# Nanobody mutations against bacterial small ribosomal subunit protein bS6

Target, bS6: MRKYELMLILNPELGDAGAATLLAEVKTELEAVGTKIDKEDIWGVKDLAYKINNSKTGYYVLFNLSLEKGDFFAVTNHFNLKKDIWRNMFVRLED

Starting nanobody, numbered sequentially along the chain: DVQLQASGGGSVQAGGSLRLSCVASQNISNFDLMGWYRQVPGSQRERVALIAVKDARYAGSVEGRFTISRDNAKNSIYLQMNNLKPEDSAVYYCRALGDGAYWGQGTQVTVSS

Computed backbone of the complex, before any changes:
């Protein structure tokens, strides 16, 4: 089973409740393609290294994920269309 | 392309301290997250510490003992490791996340009892 890290930066104006709703959608889509969510690490609103959508802050979430087969191509395309997901990045933890 | 150079590993007795350094070939202000991961042979790399602009987060096993810091002027991050334990022995890797994901080469930390 391959191990991945997903970094998300969400619209900070969502607040904790709005972010939780969007994250539920994210987790549902991850699970639908066979992803196991090993850890969810919610940082909350933090400073950005550079502005996104004229904001100096973003809502940071990190996931540890496992996937046995396939890839995240379709999920990435869906996340890129979500207005309130400002960044998403899947990174393999090993090789 | 981004290059990360980790250094500062070595051997110490339990209870000792080490400071790891990671120097980037580019301006680190461009990265959303930087951090340190570690790997024991036969295991997966695990996240030890992450830092955004100034906010840090730690694995529970190292909280209170390790401190990550960021120096944009030197294009560097650091990991101050205090009260080291034998279970902290591992290869430590620097990581940067921004437009892409980058790893440094590892630096060995060995803690003897």
């Amino acid at each position: 089973m391959r191990k991945y890290e997903l970094m998300l930066i969400l619209n900070p104006e969502l607040g904790d409740a709005g972010a939780a709703t969007l994250l539920a959608e994210v987790k549902t889509e991850l699970e639908a393609v066979g992803t196991k969510i090993d850890k969810e690490d919610i940082w909350g609103v933090k400073d950005l290294a550079y502005k996104i959508n004229n904001s100096k802050t973003g809502y940071y979430v990190l996931f540890n994920l496992s996937l046995e087969k396939g890839d995240f191509f379709a999920v990435t395309n869906h996340f890129n269309l979500k207005k309130d997901i400002w960044r998403n990045m899947f990174v393999r933890l090993e090789d | 392309d981004v290059q990360l150079q980790a250094s500062g590993g070595g051997s110490v007795q339990a209870g000792g301290s080490l400071r790891l350094s990671c120097v980037a070939s580019q301006n680190i202000s461009n990265f959303d997250l930087m951090g340190w991961y570690r790997q024991v042979p036969g295991s997966q790399r695990e996240r030890v510490a992450l830092i955004a602009v100034k906010d840090a987060r730690y694995a529970g096993s190292v909280e209170g003992r390790f401190t990550i810091s960021r120096d944009n002027a030197k294009n560097s991050i650091y990991l101050q490791m205090n009260n080291l334990k034998p279970e902290d022995s591992a290869v430590y890797y620097c990581r940067a996340l921004g437009d892409g994901a980058y790893w440094g080469q590892g630096t060995q930390v060995t803690v003897s009892s």

All structures and effects on binding described here were predicted by computation, and none was measured.

## Asp32→His

The first variant, Asp32→His in CDR1, was predicted to bind far more tightly than the starting nanobody. Aspartate had packed against the target's Ile9 and formed a salt bridge with Arg87. Histidine gave up that bridge but kept Ile9, added packing with the target's Leu48, Ala49, Tyr50 and Tyr60, and hydrogen-bonded to Tyr50 and the Ala49 backbone. A flat ring probably suited this largely nonpolar patch better than a short, charged side chain. Elsewhere, the binder's Asp55 gained a salt bridge to the target's Lys46, while its Trp103 left Leu93. This variant became the current lead.

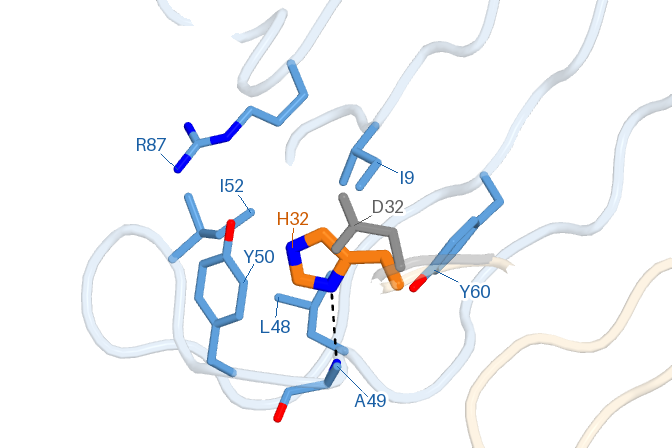
Asp32→His, with the old side chain in gray, the new one in orange and target residues, including Ile9, Tyr50, Tyr60 and Arg87, in blue. Dashes in these pictures mark polar contacts in a single prediction; a bond that most other predictions lack is treated as absent in the text.

## His32→Phe

With His32→Phe, predicted affinity was essentially unchanged, and histidine stayed. Phenylalanine lost the hydrogen bonds and the packing with the target's Ala49, but reached Met7 and Ile52. The extra nonpolar contact may have offset the loss, suggesting that a ring of this size mattered more than its ability to hydrogen-bond.

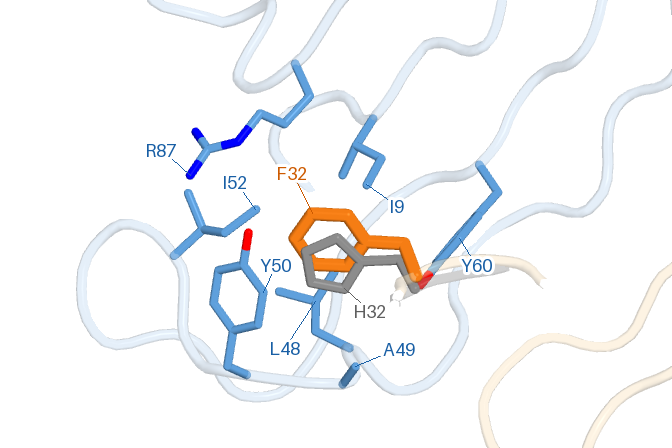
His32→Phe among the target's Ile9, Leu48, Tyr50, Ile52 and Tyr60.

## His32→Val

His32→Val was expected to give a much weaker binder than the current lead. Valine packed only on the target's Ile9 and Tyr50, with a backbone hydrogen bond to Tyr60, and the binder's neighboring Leu33 lost contact with Met7. Being nonpolar was apparently not enough: the short, branched side chain did not reach the target's Leu48 and Ala49.

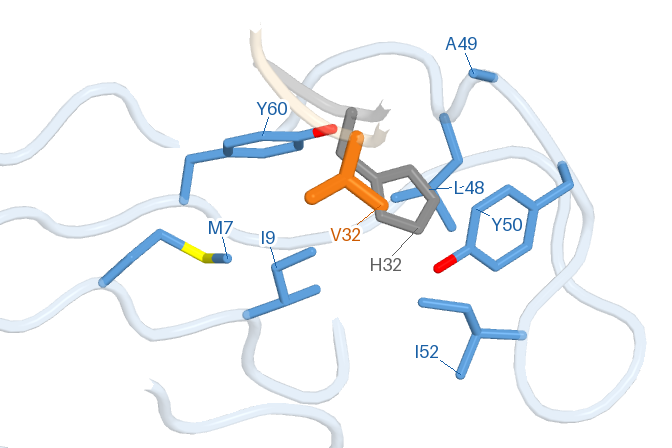
His32→Val beside the target's Ile9, Leu48, Ala49, Tyr50 and Tyr60.

## Ala52→Arg

In CDR2, Ala52→Arg ranked far lower than the current lead. Alanine had rested on the target's Tyr60. Arginine extended to Trp43 and Lys46 as well, bringing positive charges together. The binder's Leu33, Val53 and Asp55 also lost their packing on Leu62, Leu48 and Lys46, respectively, so crowding probably compounded the repulsion.

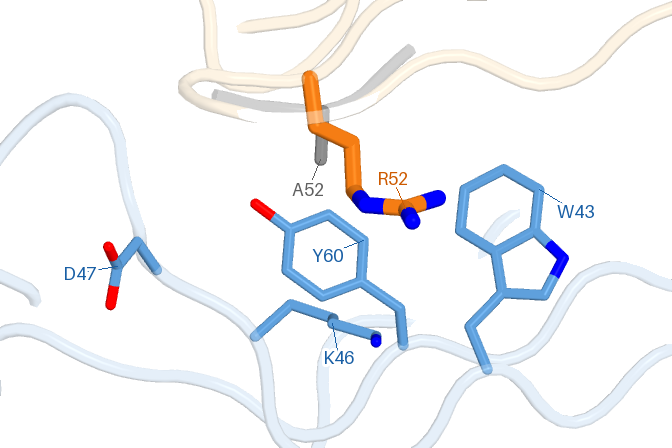
Ala52→Arg near the target's Trp43, Lys46, Asp47 and Tyr60.

## Ser29→Arg

Ser29→Arg made no appreciable difference to predicted binding and was not kept. Both side chains only grazed the target's Ala49 and Tyr50, and the new charge found no partner at this edge of CDR1. The binder's Ala101 picked up a contact with the target's Met89, to no evident benefit.

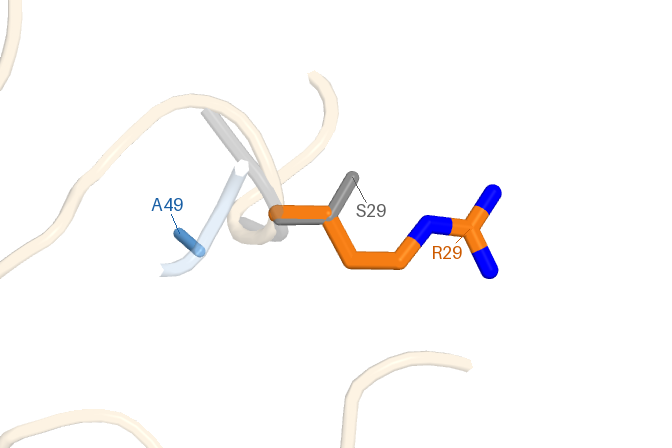
Ser29→Arg near the target's Ala49.

## Leu50→Met

The CDR2 variant Leu50→Met ranked level with the current lead, which stayed in place. Methionine packed on the target's Trp43 as leucine had, consistent with an exchange between nonpolar side chains of similar size. New framework contacts with the target's Leu62, Leu93 and Glu94 brought no clear advantage.

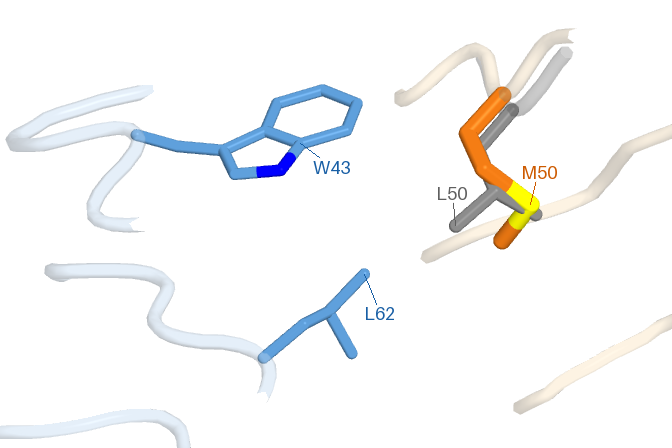
Leu50→Met beside the target's Trp43 and Leu62.

## Val53→Tyr

Val53→Tyr was predicted to impair binding. In CDR2, valine had fitted against the target's Asp47, Leu48 and Ala49, whereas tyrosine lost Ala49. The binder's Asp55 also lost its salt bridge to Lys46 and lay near the negatively charged Asp47. The larger ring may have disturbed how CDR2 sat against this stretch of the target.

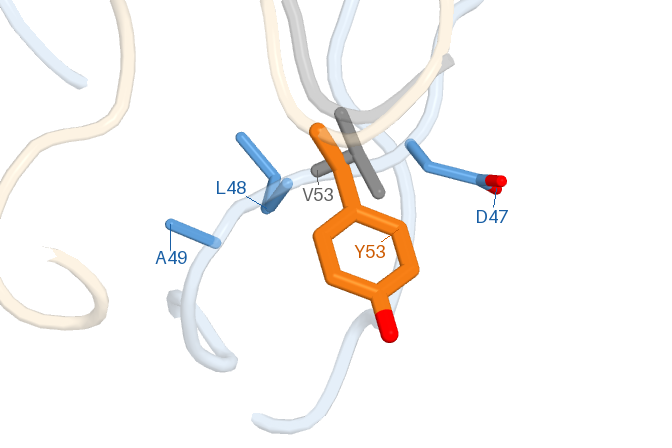
Val53→Tyr against the target's Asp47, Leu48 and Ala49.

## His32→Trp

Predicted affinity fell with His32→Trp. Tryptophan retained all of histidine's packing partners and added the target's Met7, Ile52 and Arg87, but lost the hydrogen bonds. Phenylalanine had lost those bonds without a net cost, so the more likely problem was the bulk of the double ring. Touching more of the target did not ensure a better fit.

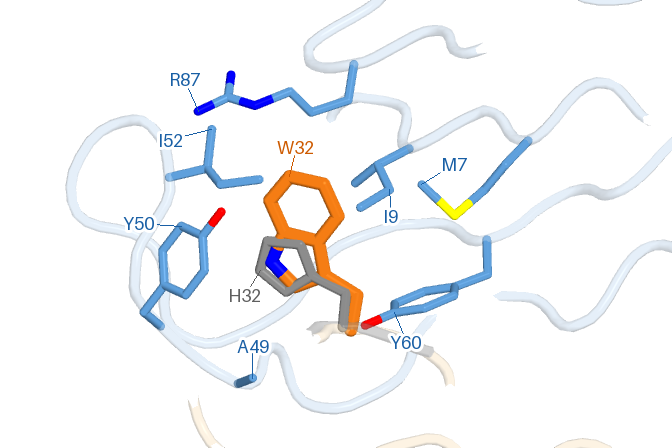
His32→Trp among the target's Met7, Ile9, Tyr50, Ile52, Tyr60 and Arg87.

## Leu33→Pro

The CDR1 variant Leu33→Pro was predicted to bind far more weakly. Leucine had lain across the target's Met7, Trp43, Tyr60 and Leu62, a hydrophobic surface formed by strands. Proline kept only Met7 and Tyr60. Next to it, the binder's His32 lost its hydrogen bonds and its packing on Ile9, suggesting that proline's constrained backbone also shifted the loop.

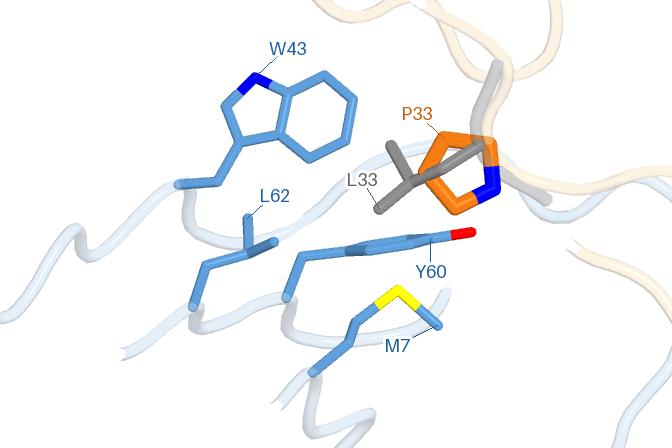
Leu33→Pro facing the target's Met7, Trp43, Tyr60 and Leu62.

## Ala52→Leu

Ala52→Leu was expected to be a weaker binder than the current lead. Like arginine, leucine added contacts with the target's Trp43 and Lys46 while the binder's Leu33 lost Leu62. The binder's Arg57 also lost its hydrogen bond to the target's Ile42 backbone. Since leucine is uncharged, size itself appeared to be a liability here, with arginine's charge perhaps adding to its larger penalty.

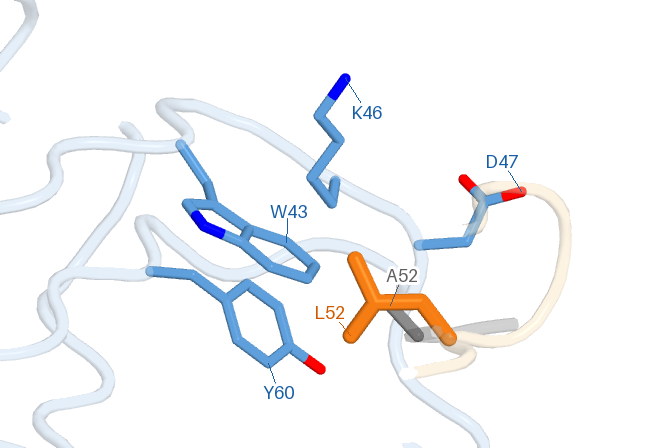
Ala52→Leu near the target's Trp43, Lys46, Asp47 and Tyr60.

## Leu50→Trp

Leu50→Trp ranked lower than the current lead. Tryptophan kept the contact with the target's Trp43 and added Leu62, while the binder's Trp103 regained Leu93. These contacts did not explain the decline, though the large, rigid ring may have been difficult to accommodate.

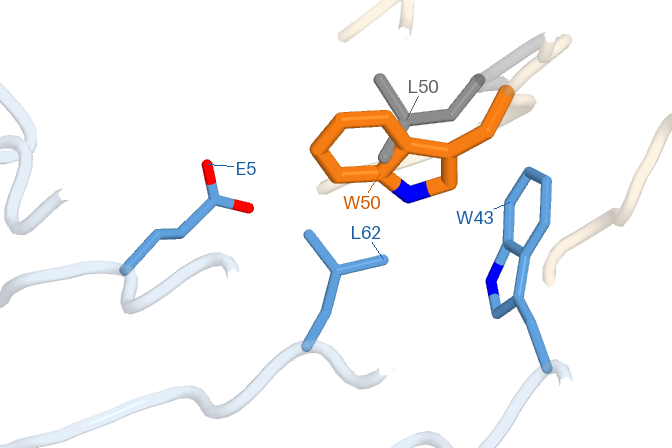
Leu50→Trp beside the target's Glu5, Trp43 and Leu62.

## Gly100→Val

In CDR3, Gly100→Val left predicted affinity about where it was and was not carried forward. Valine, like glycine, only brushed the target's Met89, so the added nonpolar surface seemed to go unused.

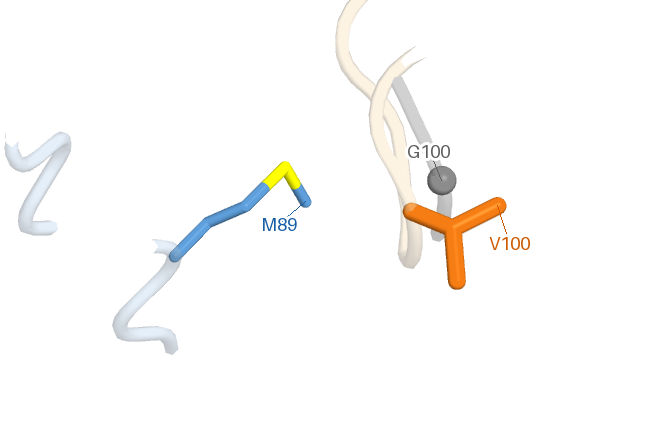
Gly100→Val near the target's Met89.

## Leu33→His

Leu33→His was predicted to impair binding severely. Histidine kept the target's Met7 and Tyr60 but lost Trp43 and Leu62, just as proline had. The binder's Asp55 also lost its salt bridge to Lys46, and its Arg95 left Val91. The shared losses suggested that leucine's reach across this hydrophobic surface was important, and a polar ring was a poor substitute.

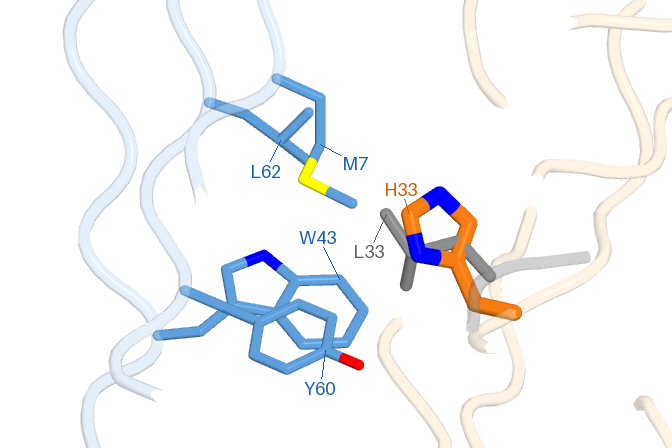
Leu33→His facing the target's Met7, Trp43, Tyr60 and Leu62.

## Leu50→Tyr

The Leu50→Tyr variant was expected to bind about as well as the current lead, so leucine remained. Tyrosine packed on the target's Glu5, Trp43 and Leu62 and hydrogen-bonded to Glu5, and the framework gained contacts with Leu62 and Leu93. The hydrogen bond may have compensated for the cost of fitting a ring here, which tryptophan had not managed.

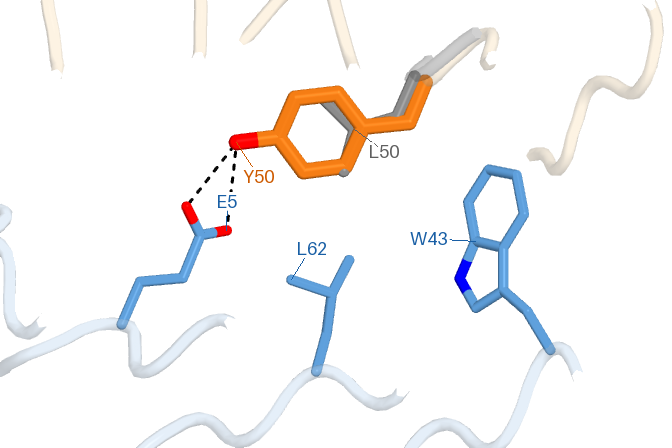
Leu50→Tyr beside the target's Glu5, Trp43 and Leu62.

## Asn30→Asp

Predicted binding held steady with Asn30→Asp in CDR1, and the mutation was set aside. Either residue made only marginal contact with the target's Tyr50. Replacing an amide with a similarly shaped carboxylate probably mattered little so far out on the rim.

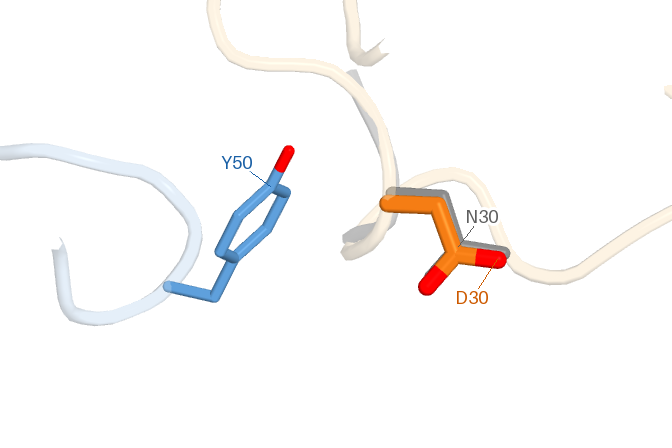
Asn30→Asp near the target's Tyr50.

## Asp55→Tyr

Asp55→Tyr in CDR2 was predicted to bind more tightly than the current lead. Aspartate had packed against the target's Lys46 and formed a salt bridge with it. Tyrosine kept the packing and extended it to Trp43. An aromatic ring can lie against both a tryptophan and the hydrocarbon portion of a lysine, which probably outweighed the lost charge pair. The binder's Tyr37 also gained contact with Leu93, while His32 lost its hydrogen bond to the target's Tyr50. This variant, carrying His32 and Tyr55, became the current lead.

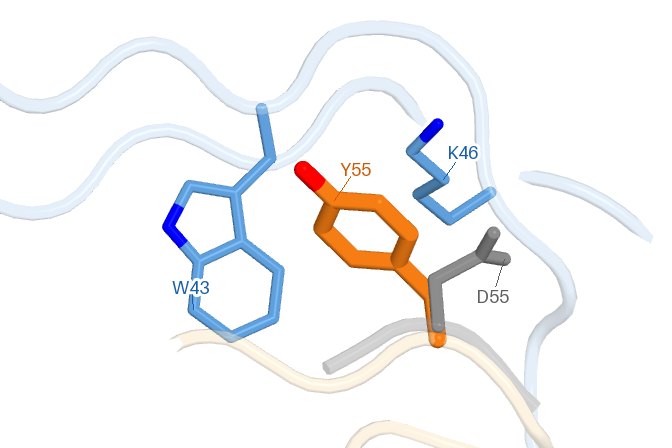
Asp55→Tyr against the target's Trp43 and Lys46.

## Phe31→Gly

Predicted affinity fell sharply with Phe31→Gly in CDR1. Phenylalanine and glycine each only skimmed the target's Ala49, so interface contacts did not account for the drop. The ring may have supported the loop from within the nanobody, or glycine may have made the backbone beside His32 too flexible.

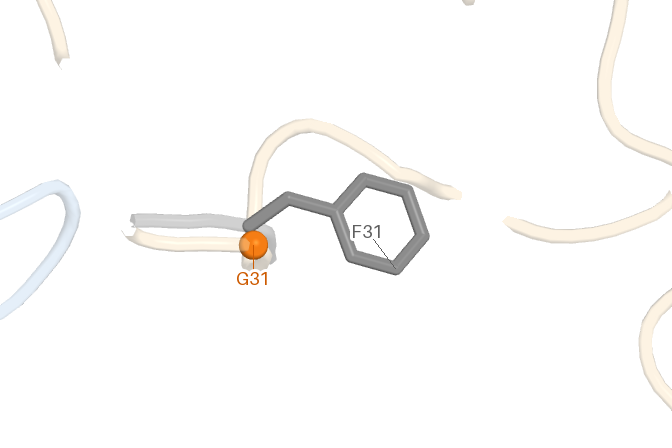
Phe31→Gly, with no target residue close enough to be drawn.

## Val53→Tyr in the Tyr55 background

Made on the current lead, Val53→Tyr ranked far lower. Tyrosine now packed only on the target's Asp47, losing both Leu48 and Ala49, although the binder's His32 recovered its hydrogen bond to Tyr50. With no Asp55 salt bridge left to break, the repeated penalty pointed to a poor fit of the ring itself.

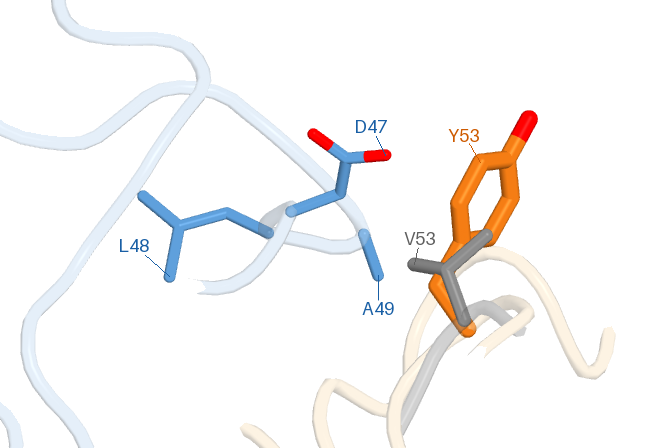
Val53→Tyr in the Tyr55 background, near the target's Asp47, Leu48 and Ala49.

## Ala52→Tyr

Ala52→Tyr was expected to be a far weaker binder than the current lead. Alanine had sat against the target's Tyr60, but the tyrosine variant could not be placed reliably on the target, so its contacts could not be interpreted. The result agreed with the arginine and leucine variants in suggesting little spare room here.

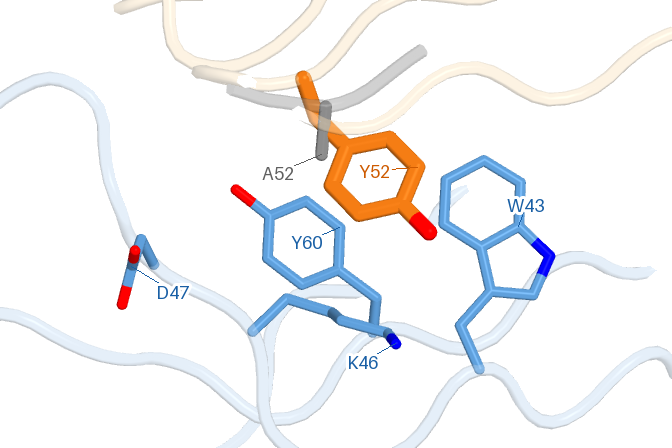
Ala52→Tyr with the target's Trp43, Lys46, Asp47 and Tyr60.

## Asp32→His + Asp55→Tyr

The best design overall carried Asp32→His + Asp55→Tyr. It was predicted to bind far more tightly than the starting nanobody, and its interface was modelled with confidence.

Final nanobody: DVQLQASGGGSVQAGGSLRLSCVASQNISNFHLMGWYRQVPGSQRERVALIAVKYARYAGSVEGRFTISRDNAKNSIYLQMNNLKPEDSAVYYCRALGDGAYWGQGTQVTVSS

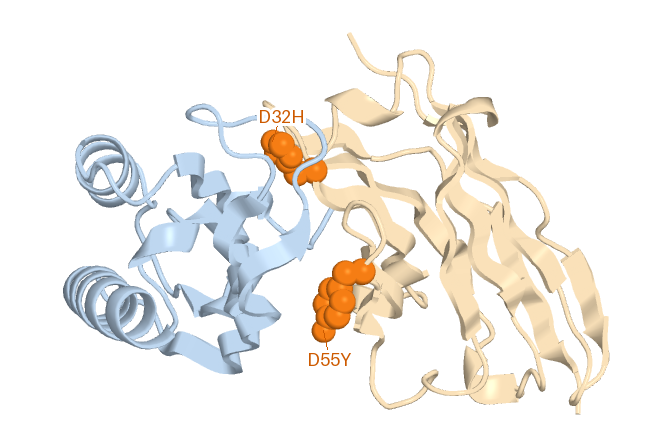
The final complex, with the target in pale blue, the binder in pale orange and the side chains that differ from the start as orange spheres.

## What bS6 wants from a binder

The predictions favored close packing by CDR1 and CDR2 on the target's nonpolar surface. Binder position 32 did best with a medium-sized ring, histidine or phenylalanine, among the target's Ile9, Leu48, Tyr50 and Tyr60. Position 33 favored leucine across Met7, Trp43 and Leu62, and position 55 favored tyrosine against Trp43 and Lys46. Both retained mutations traded an aspartate's salt bridge for ring packing.

Nearby, compact side chains were preferred: alanine at binder position 52 against the target's Tyr60, and valine at 53 against Asp47, Leu48 and Ala49. Position 50, facing Trp43, accepted leucine, methionine or tyrosine. Phe31 appeared worth keeping despite its minimal contact, whereas the mutations tried at 29, 30 and 100 were neutral.

Polar contacts completed the final model. The binder's Arg47 paired with the target's Glu5 and Asp41, Arg57 with Asp41, and Asp99 with Arg87, while Tyr37 hydrogen-bonded to Glu5. These binder positions were never mutated, so their contributions remained untested.

The predictions argued against aspartate, valine or tryptophan at binder position 32, glycine at 31, proline or histidine at 33, tryptophan at 50, larger side chains at 52 and tyrosine at 53. They favored side chains that filled the available space without displacing their neighbors.